The target is a CinA-like protein from Actinomycetes. The sequence used here may be a single domain of it.

Target sequence: MSTERIEGDAAQPEERVDSDADLEDLCAEIADLADRAGLRIATAESLTAGNIAANLGRAPSSGRWFRGGVVAYAEEVKHGLLRVPDGPVVSEASARAMAAGVADLTGANLAVAVTGEAGPDTDEDVPAGTVWFGLADHGEVTAERVVFDGDPPEVLAATIEHSLRLLRDHGRERAR

The site centres on a short strand, Gly69 to Val71, and the loop leading into it through Phe66 and Arg67. To one side is a helical surface running from Asn51 to Arg58, and to the other are Glu76, Gly80, Leu81, Leu105 and Thr106. Every structure and every effect on binding described here is computed, with nothing measured.

The starting design is a 75-residue minibinder: RRDLASLIEDVLNEEDGVHVVLALVDEDGNIVLIYEDEDGQYYVVRVEDGEETTEAIDEEEMLRVAREEAREAAQ

Backbone model:
Amino acid sequence: MSTERIEGDAAQPEERVDSDADLEDLCAEIADLADRAGLRIATAESLTAGNIAANLGRAPSSGRWFRGGVVAYAEEVKHGLLRVPDGPVVSEASARAMAAGVADLTGANLAVAVTGEAGPDTDEDVPAGTVWFGLADHGEVTAERVVFDGDPPEVLAATIEHSLRLLRDHGRERAR
Amino acid sequence: RRDLASLIEDVLNEEDGVHVVLALVDEDGNIVLIYEDEDGQYYVVRVEDGEETTEAIDEEEMLRVAREEAREAAQ
Repeated sequence: MSTERIEGDAAQPEERVDSDADLEDLCAEIADLADRAGLRIATAESLTAGNIAANLGRAPSSGRWFRGGVVAYAEEVKHGLLRVPDGPVVSEASARAMAAGVADLTGANLAVAVTGEAGPDTDEDVPAGTVWFGLADHGEVTAERVVFDGDPPEVLAATIEHSLRLLRDHGRERAR
Repeated sequence: RRDLASLIEDVLNEEDGVHVVLALVDEDGNIVLIYEDEDGQYYVVRVEDGEETTEAIDEEEMLRVAREEAREAAQ
């Protein structure tokens, strides 16, 4: 999350937006895309603790397209439910496995996964604010790494927004 | 009348150490939520036909329930 300027003649829409209204808009569009493209969506979360799922669950008609999610804090959940490999949790391999695993578990054709260190302390050898995103889209698995600025609440908010944007962007491609 | 988001939010608003493990919903709106409390105890919450129940379960049963419920929801 970039530092925002409080004053300015035209606080432009380019400033980072992580308000509930913006997340509602993202989720409403995801719901429309899911209806049009036949999406079944699931989430695998670590640092966000279920907040991505909560946002999606509030979206219009979510019962028709949102399968739910897993919060992979416990080792038995990571390995037993999602088949995450041994090794660093904040990593490309973990994010990919979490996304693919929750898609397989729930039957979702579009799944997003997040694993990261919001800080301020880290247990792994990555900078605070590091988040790996995994995406499983009709069997294709990708991953992306972002290092967010800000304190832990800001990192969590940015992670939630980015996850929703990934789902929306992939849904837009499927609805074309 | 309970939906998945409200159940997740109830857990997220609990004190430290309480967290969601799994949250699933099917096309009929039936919900299965598993959470872990601060002592490491798992609970399964089910909402079916508007009735909500909560049952304590152990780790082995948590994994079994999670796999079984996810497979059925994927029908």

Its first strand pairs with the target, the backbones of binder Val21, Ala23 and Val25 hydrogen bonding to those of target Val71, Gly69 and Arg67, respectively. Its first helix lays Leu4, Ala5, Ile8 and Leu12 against the area around target Ala54, while binder Glu9 forms a salt bridge with target Arg58. Its second helix covers the other side, around target Leu81.

What happens to predicted binding with Ala73Val, near the end of the binder's second helix, is that it goes up sharply. The alanine holds target Arg67 through a backbone hydrogen bond. The valine packs against that arginine instead, and neighbouring binder Ala74 now rests on target Thr106. An arginine has a long nonpolar stem beneath its charged tip, and a small branched side chain plausibly covers it better than a methyl group can. This variant becomes the best design so far.

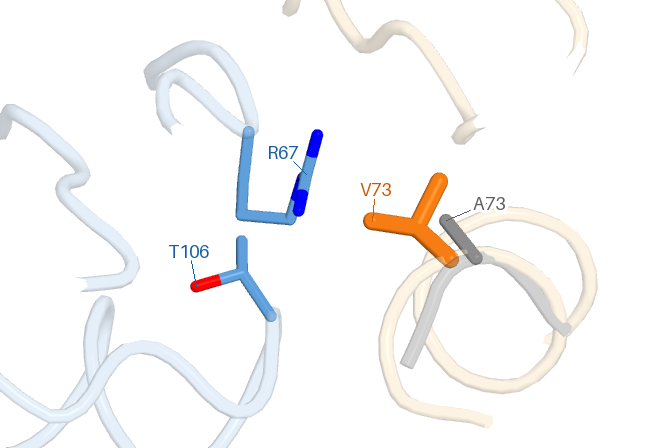
Ala73Val beside target Arg67 and Thr106, with the old side chain in gray, the new one in orange and target residues in blue. Here and below, any dashes link polar atoms that lie close in one sampled model; a bond that most other predictions lack is treated as absent in the text.

Per the model, Val73Glu probably lowers affinity for the target. The packing on target Arg67 gives way to a backbone hydrogen bond, and although binder Ala70 picks up target Thr106, no salt bridge forms. Opposite charges are no guarantee of pairing, and the result suggests that nonpolar contact is worth more here. Val73 stays.

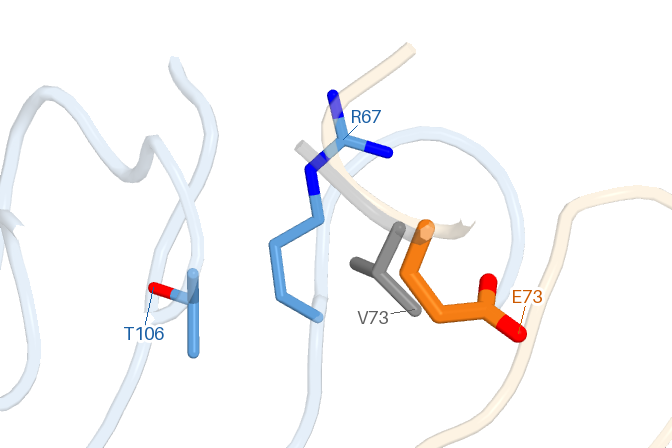
Val73Glu with target Arg67 and Thr106.

Making Ile8Ala and Leu24Met together has the predicted consequence of greatly weakened binding. Ile8, in the binder's first helix, sits on target Ala53 and Ala54, while Leu24, in its first strand, only grazes target Arg67, Gly68 and Thr106. The variant cannot be placed reliably on the target, so there are no new contacts to read. Alanine could leave a gap over those small target residues, but the flexible methionine might equally unsettle the strand. Neither mutation is kept.

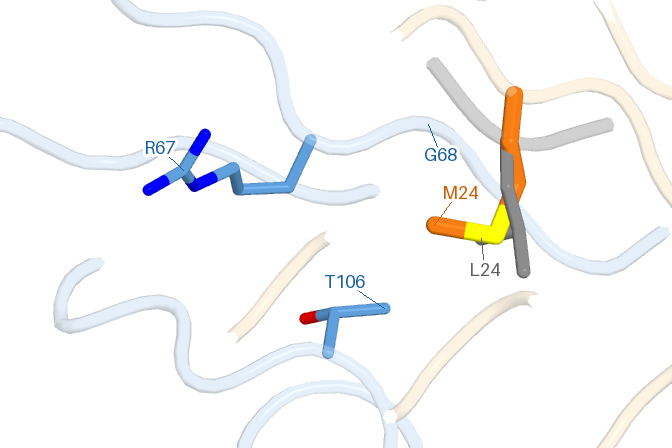
Leu24Met with target Arg67, Gly68 and Thr106.

Under Ala66His, expected affinity for the target falls steeply. Ala66 lies in the binder's second helix, against target Leu81, and with histidine there the model finds no convincing binding mode. The likely reading is that the helix passes too close to the target to admit a bulky, polar ring.

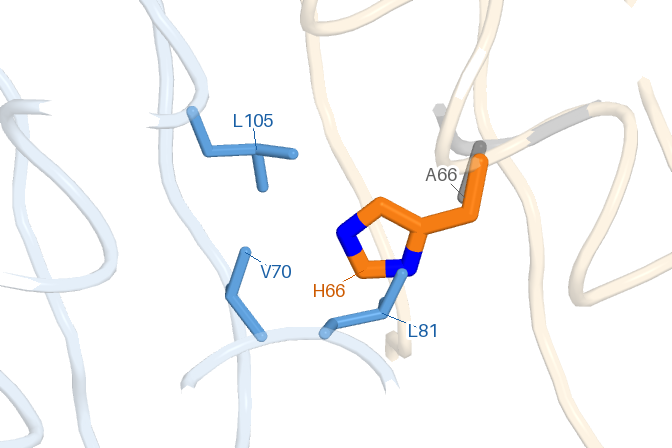
Ala66His, laid onto the earlier design's pose, with target Val70, Leu81 and Leu105.

With Leu4Tyr and Ala66Asp together, predicted binding goes down a long way. Binder Leu4, early in the first helix, normally leans on target Phe66, and binder Ala66 on target Leu81, but this variant has no dependable placement. Pressing a carboxylate against leucine should be costly, since it sheds water without gaining a partner. The larger tyrosine may also crowd its site, and the two effects cannot be separated.

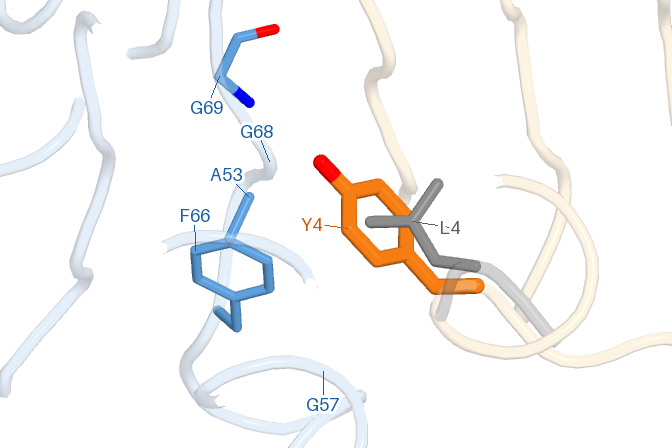
Leu4Tyr with target Ala53, Gly57, Phe66, Gly68 and Gly69.

The model indicates that Ala66Ile probably lowers affinity by a wide margin. Where alanine fits against target Leu81, isoleucine leaves the arrangement of the complex uncertain. Isoleucine is chemically a natural partner for leucine, so polarity cannot account for all the losses at this position. Lack of room is the simpler inference, perhaps compounded by a branched side chain that suits a helix less well than alanine.

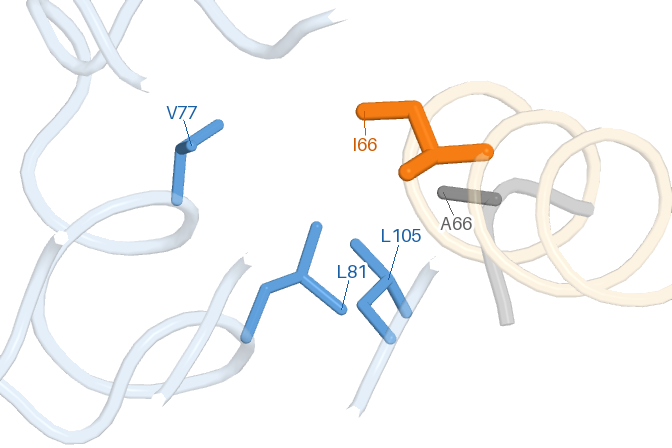
Ala66Ile with target Val77, Leu81 and Leu105.

The computed consequence of Ala5Gln combined with Ala66Lys is much weaker binding. Ala5, in the binder's first helix, nestles against target Ala54, Gly57 and Arg58, and Ala66 against target Leu81. Both mutations put a long polar side chain where a methyl group was, and no trustworthy complex emerges. The result fits a shortage of space at binder position 66, but says little about the glutamine by itself.

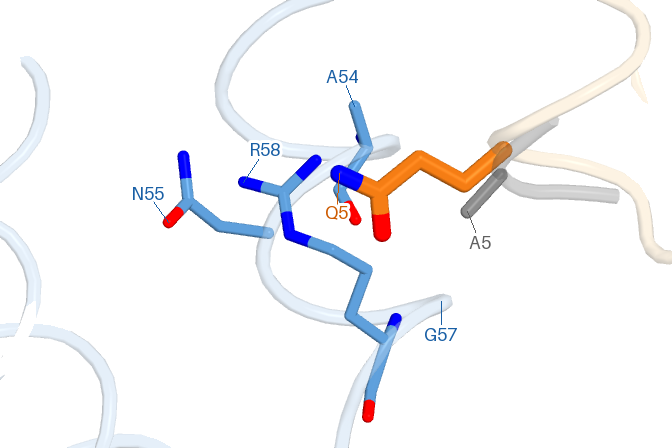
Ala5Gln, laid onto the earlier design's pose, with target Ala54, Asn55, Gly57 and Arg58.

Under Ala5Asp, modelled affinity goes down sharply. The aspartate still touches target Arg58, though without a salt bridge, and it gives up the alanine's contacts with target Ala54 and Gly57. Far across the interface, binder Ala74 also loses target Thr106. A glycine in a target helix leaves a flat spot where another helix can approach closely, and a charged group probably spoils that approach. The best design so far still carries only Ala73Val.

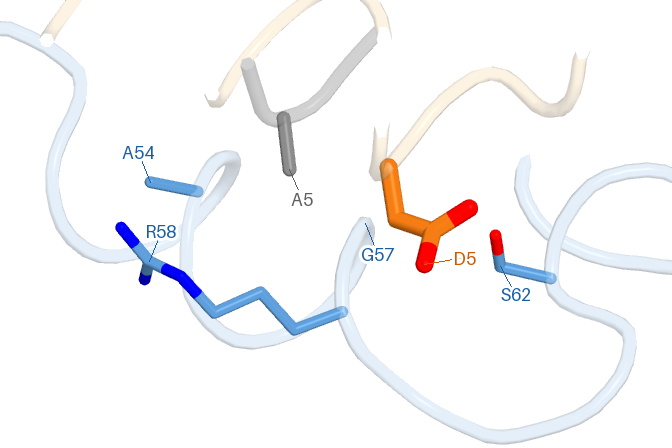
Ala5Asp with target Ala54, Gly57, Arg58 and Ser62.

What happens with Val25Gln and Leu63Phe together is that predicted binding goes up. In the binder's first strand, Gln25 keeps the valine's backbone pairing with target Arg67. Its amide adds hydrogen bonds to target Ser62 and to the backbones of target Ser62 and Phe66, and it packs against target Gly63. In the second helix, binder Phe63 keeps the leucine's contacts with target Gly80 and Leu81 and extends to target Glu76.

The surroundings adjust too. Binder Glu27 pairs its backbone with that of target Gly63, binder Val21 meets target Val77, and binder Val73 adds a backbone hydrogen bond to target Arg67. Meanwhile target Glu76 loses its hydrogen bond from binder Tyr42 and its packing with binder Glu59. An amide suits a loop with exposed backbone groups, and a flat ring suits a helix surface at a glycine, so either mutation could be contributing. Both are carried forward in the new best design so far.

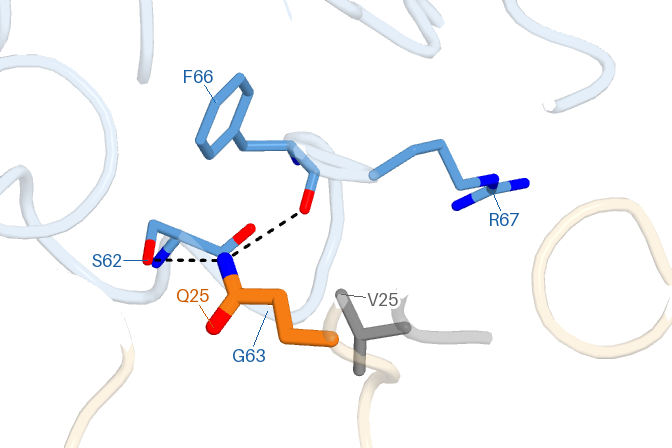
Val25Gln with target Ser62, Gly63, Phe66 and Arg67.

Per the model, Asp10Glu probably leaves affinity about where it was. This position in the binder's first helix makes no lasting contact with the target as either residue, and the charge is unchanged. Asp10 is retained.

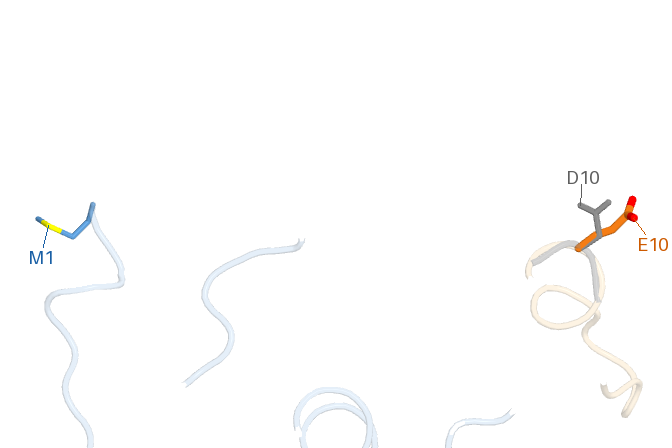
Asp10Glu with target Met1.

The expected consequence of Gln25Asn is weakened binding. Asparagine keeps the backbone pairing with target Arg67 and a hydrogen bond to target Ser62, but it loses the bonds to the backbones of target Ser62 and Phe66 and the packing on target Gly63. It offers the same amide on a side chain one methylene shorter, so reach appears to be what matters. Gln25 stays.

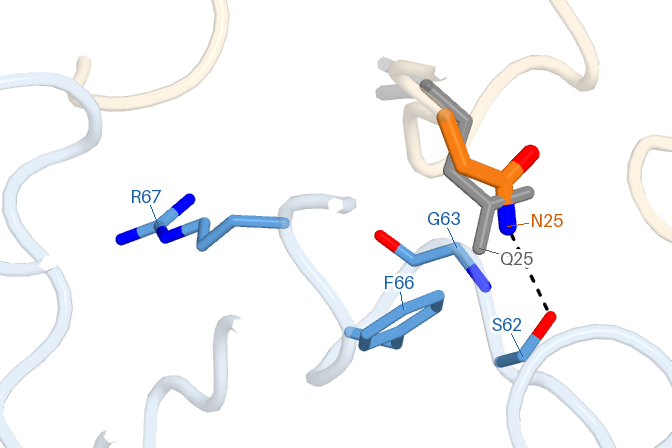
Gln25Asn with target Ser62, Gly63, Phe66 and Arg67.

Under Asp10Glu and Gln25Asn together, predicted affinity goes down. Binder Glu10 again has no steady partner, and binder Asn25 again misses the backbone of the target loop. Since each mutation has been seen alone, the loss can reasonably be put down to the asparagine.

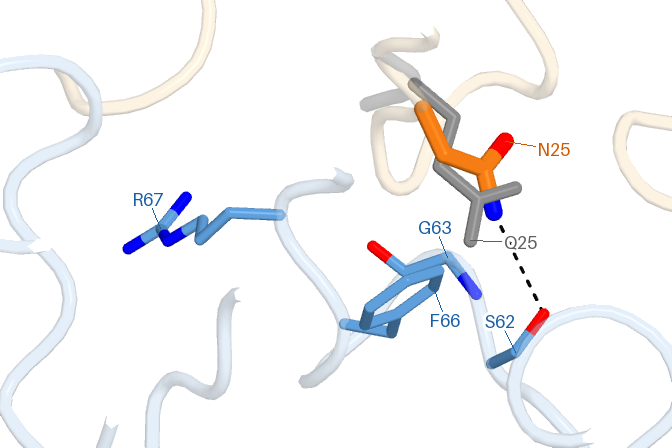
Gln25Asn, in the variant that also carries Asp10Glu, with target Ser62, Gly63, Phe66 and Arg67.

With Leu4Ile, computed binding essentially stays put. The isoleucine touches target Gly57 where the leucine touched target Phe66, and the backbone bond between binder Glu27 and target Gly63 drops out. This end of the first helix seems able to accommodate either aliphatic shape. With no clear gain, Leu4 remains.

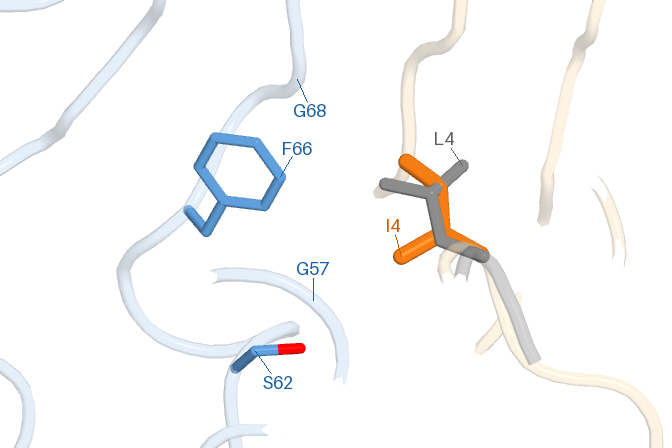
Leu4Ile with target Gly57, Ser62, Phe66 and Gly68.

According to the model, Leu12Phe probably lowers affinity. The ring keeps the leucine's contacts with target Ala49 and Asn51 and adds target Gly50, and binder Ala74 gains a backbone hydrogen bond to target Arg67. However, binder Ala5 comes away from target Gly57. The extra bulk may prop up the first helix and loosen its close fit, although the contacts do not establish this. Leu12 is kept.

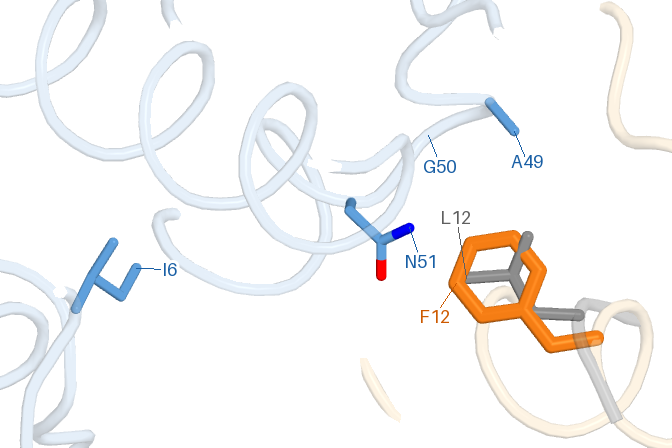
Leu12Phe with target Ile6, Ala49, Gly50 and Asn51.

The predicted consequence of Glu9Asp with Val32Ala is preserved binding. Binder Asp9 maintains the glutamate's salt bridge to target Arg58, whose long, flexible side chain can presumably meet either acid. Position 32, in the binder's second strand, has no consistent target contact before or after. Neither mutation is adopted.

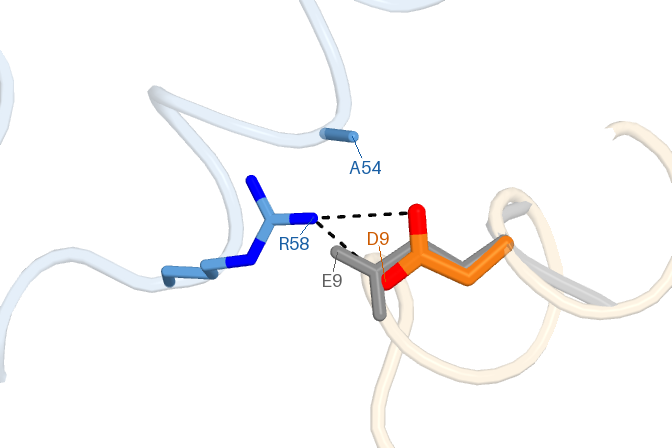
Glu9Asp with target Ala54 and Arg58.

The best design overall carries Val25Gln, Leu63Phe and Ala73Val. It is predicted to bind far better than the starting design, and its interface is modelled with confidence.

Final sequence: RRDLASLIEDVLNEEDGVHVVLALQDEDGNIVLIYEDEDGQYYVVRVEDGEETTEAIDEEEMFRVAREEAREVAQ

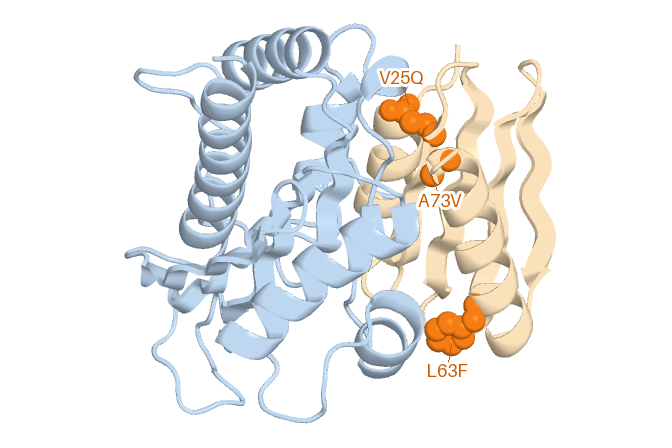
The whole final complex, with the target in pale blue, the binder in pale orange and the side chains that differ from the start as orange spheres.

For this target, the predictions favor a strand paired with the target backbone through binder positions 21, 23 and 25, with a closely fitted helix on each side. At position 25 they favor glutamine, whose amide reaches the backbone of the target's Ser62 to Phe66 loop where asparagine falls short.

On the binder's first helix they favor alanine at position 5, leucine or isoleucine at 4, and leucine over phenylalanine at 12. Either acid at position 9 pairs with target Arg58. Isoleucine at 8 is worth retaining, though it was never changed alone. On the second helix they favor alanine at position 66 against target Leu81 and valine at 73 against target Arg67. Phenylalanine at 63 fits over target Gly80, but its own contribution is unresolved.

The main things to avoid are a larger side chain at binder position 66, even a hydrophobic one, and an acid at position 5 or 73, however inviting the nearby target arginine looks. Conservative changes away from the interface, as at positions 10 and 32, are expected to do little.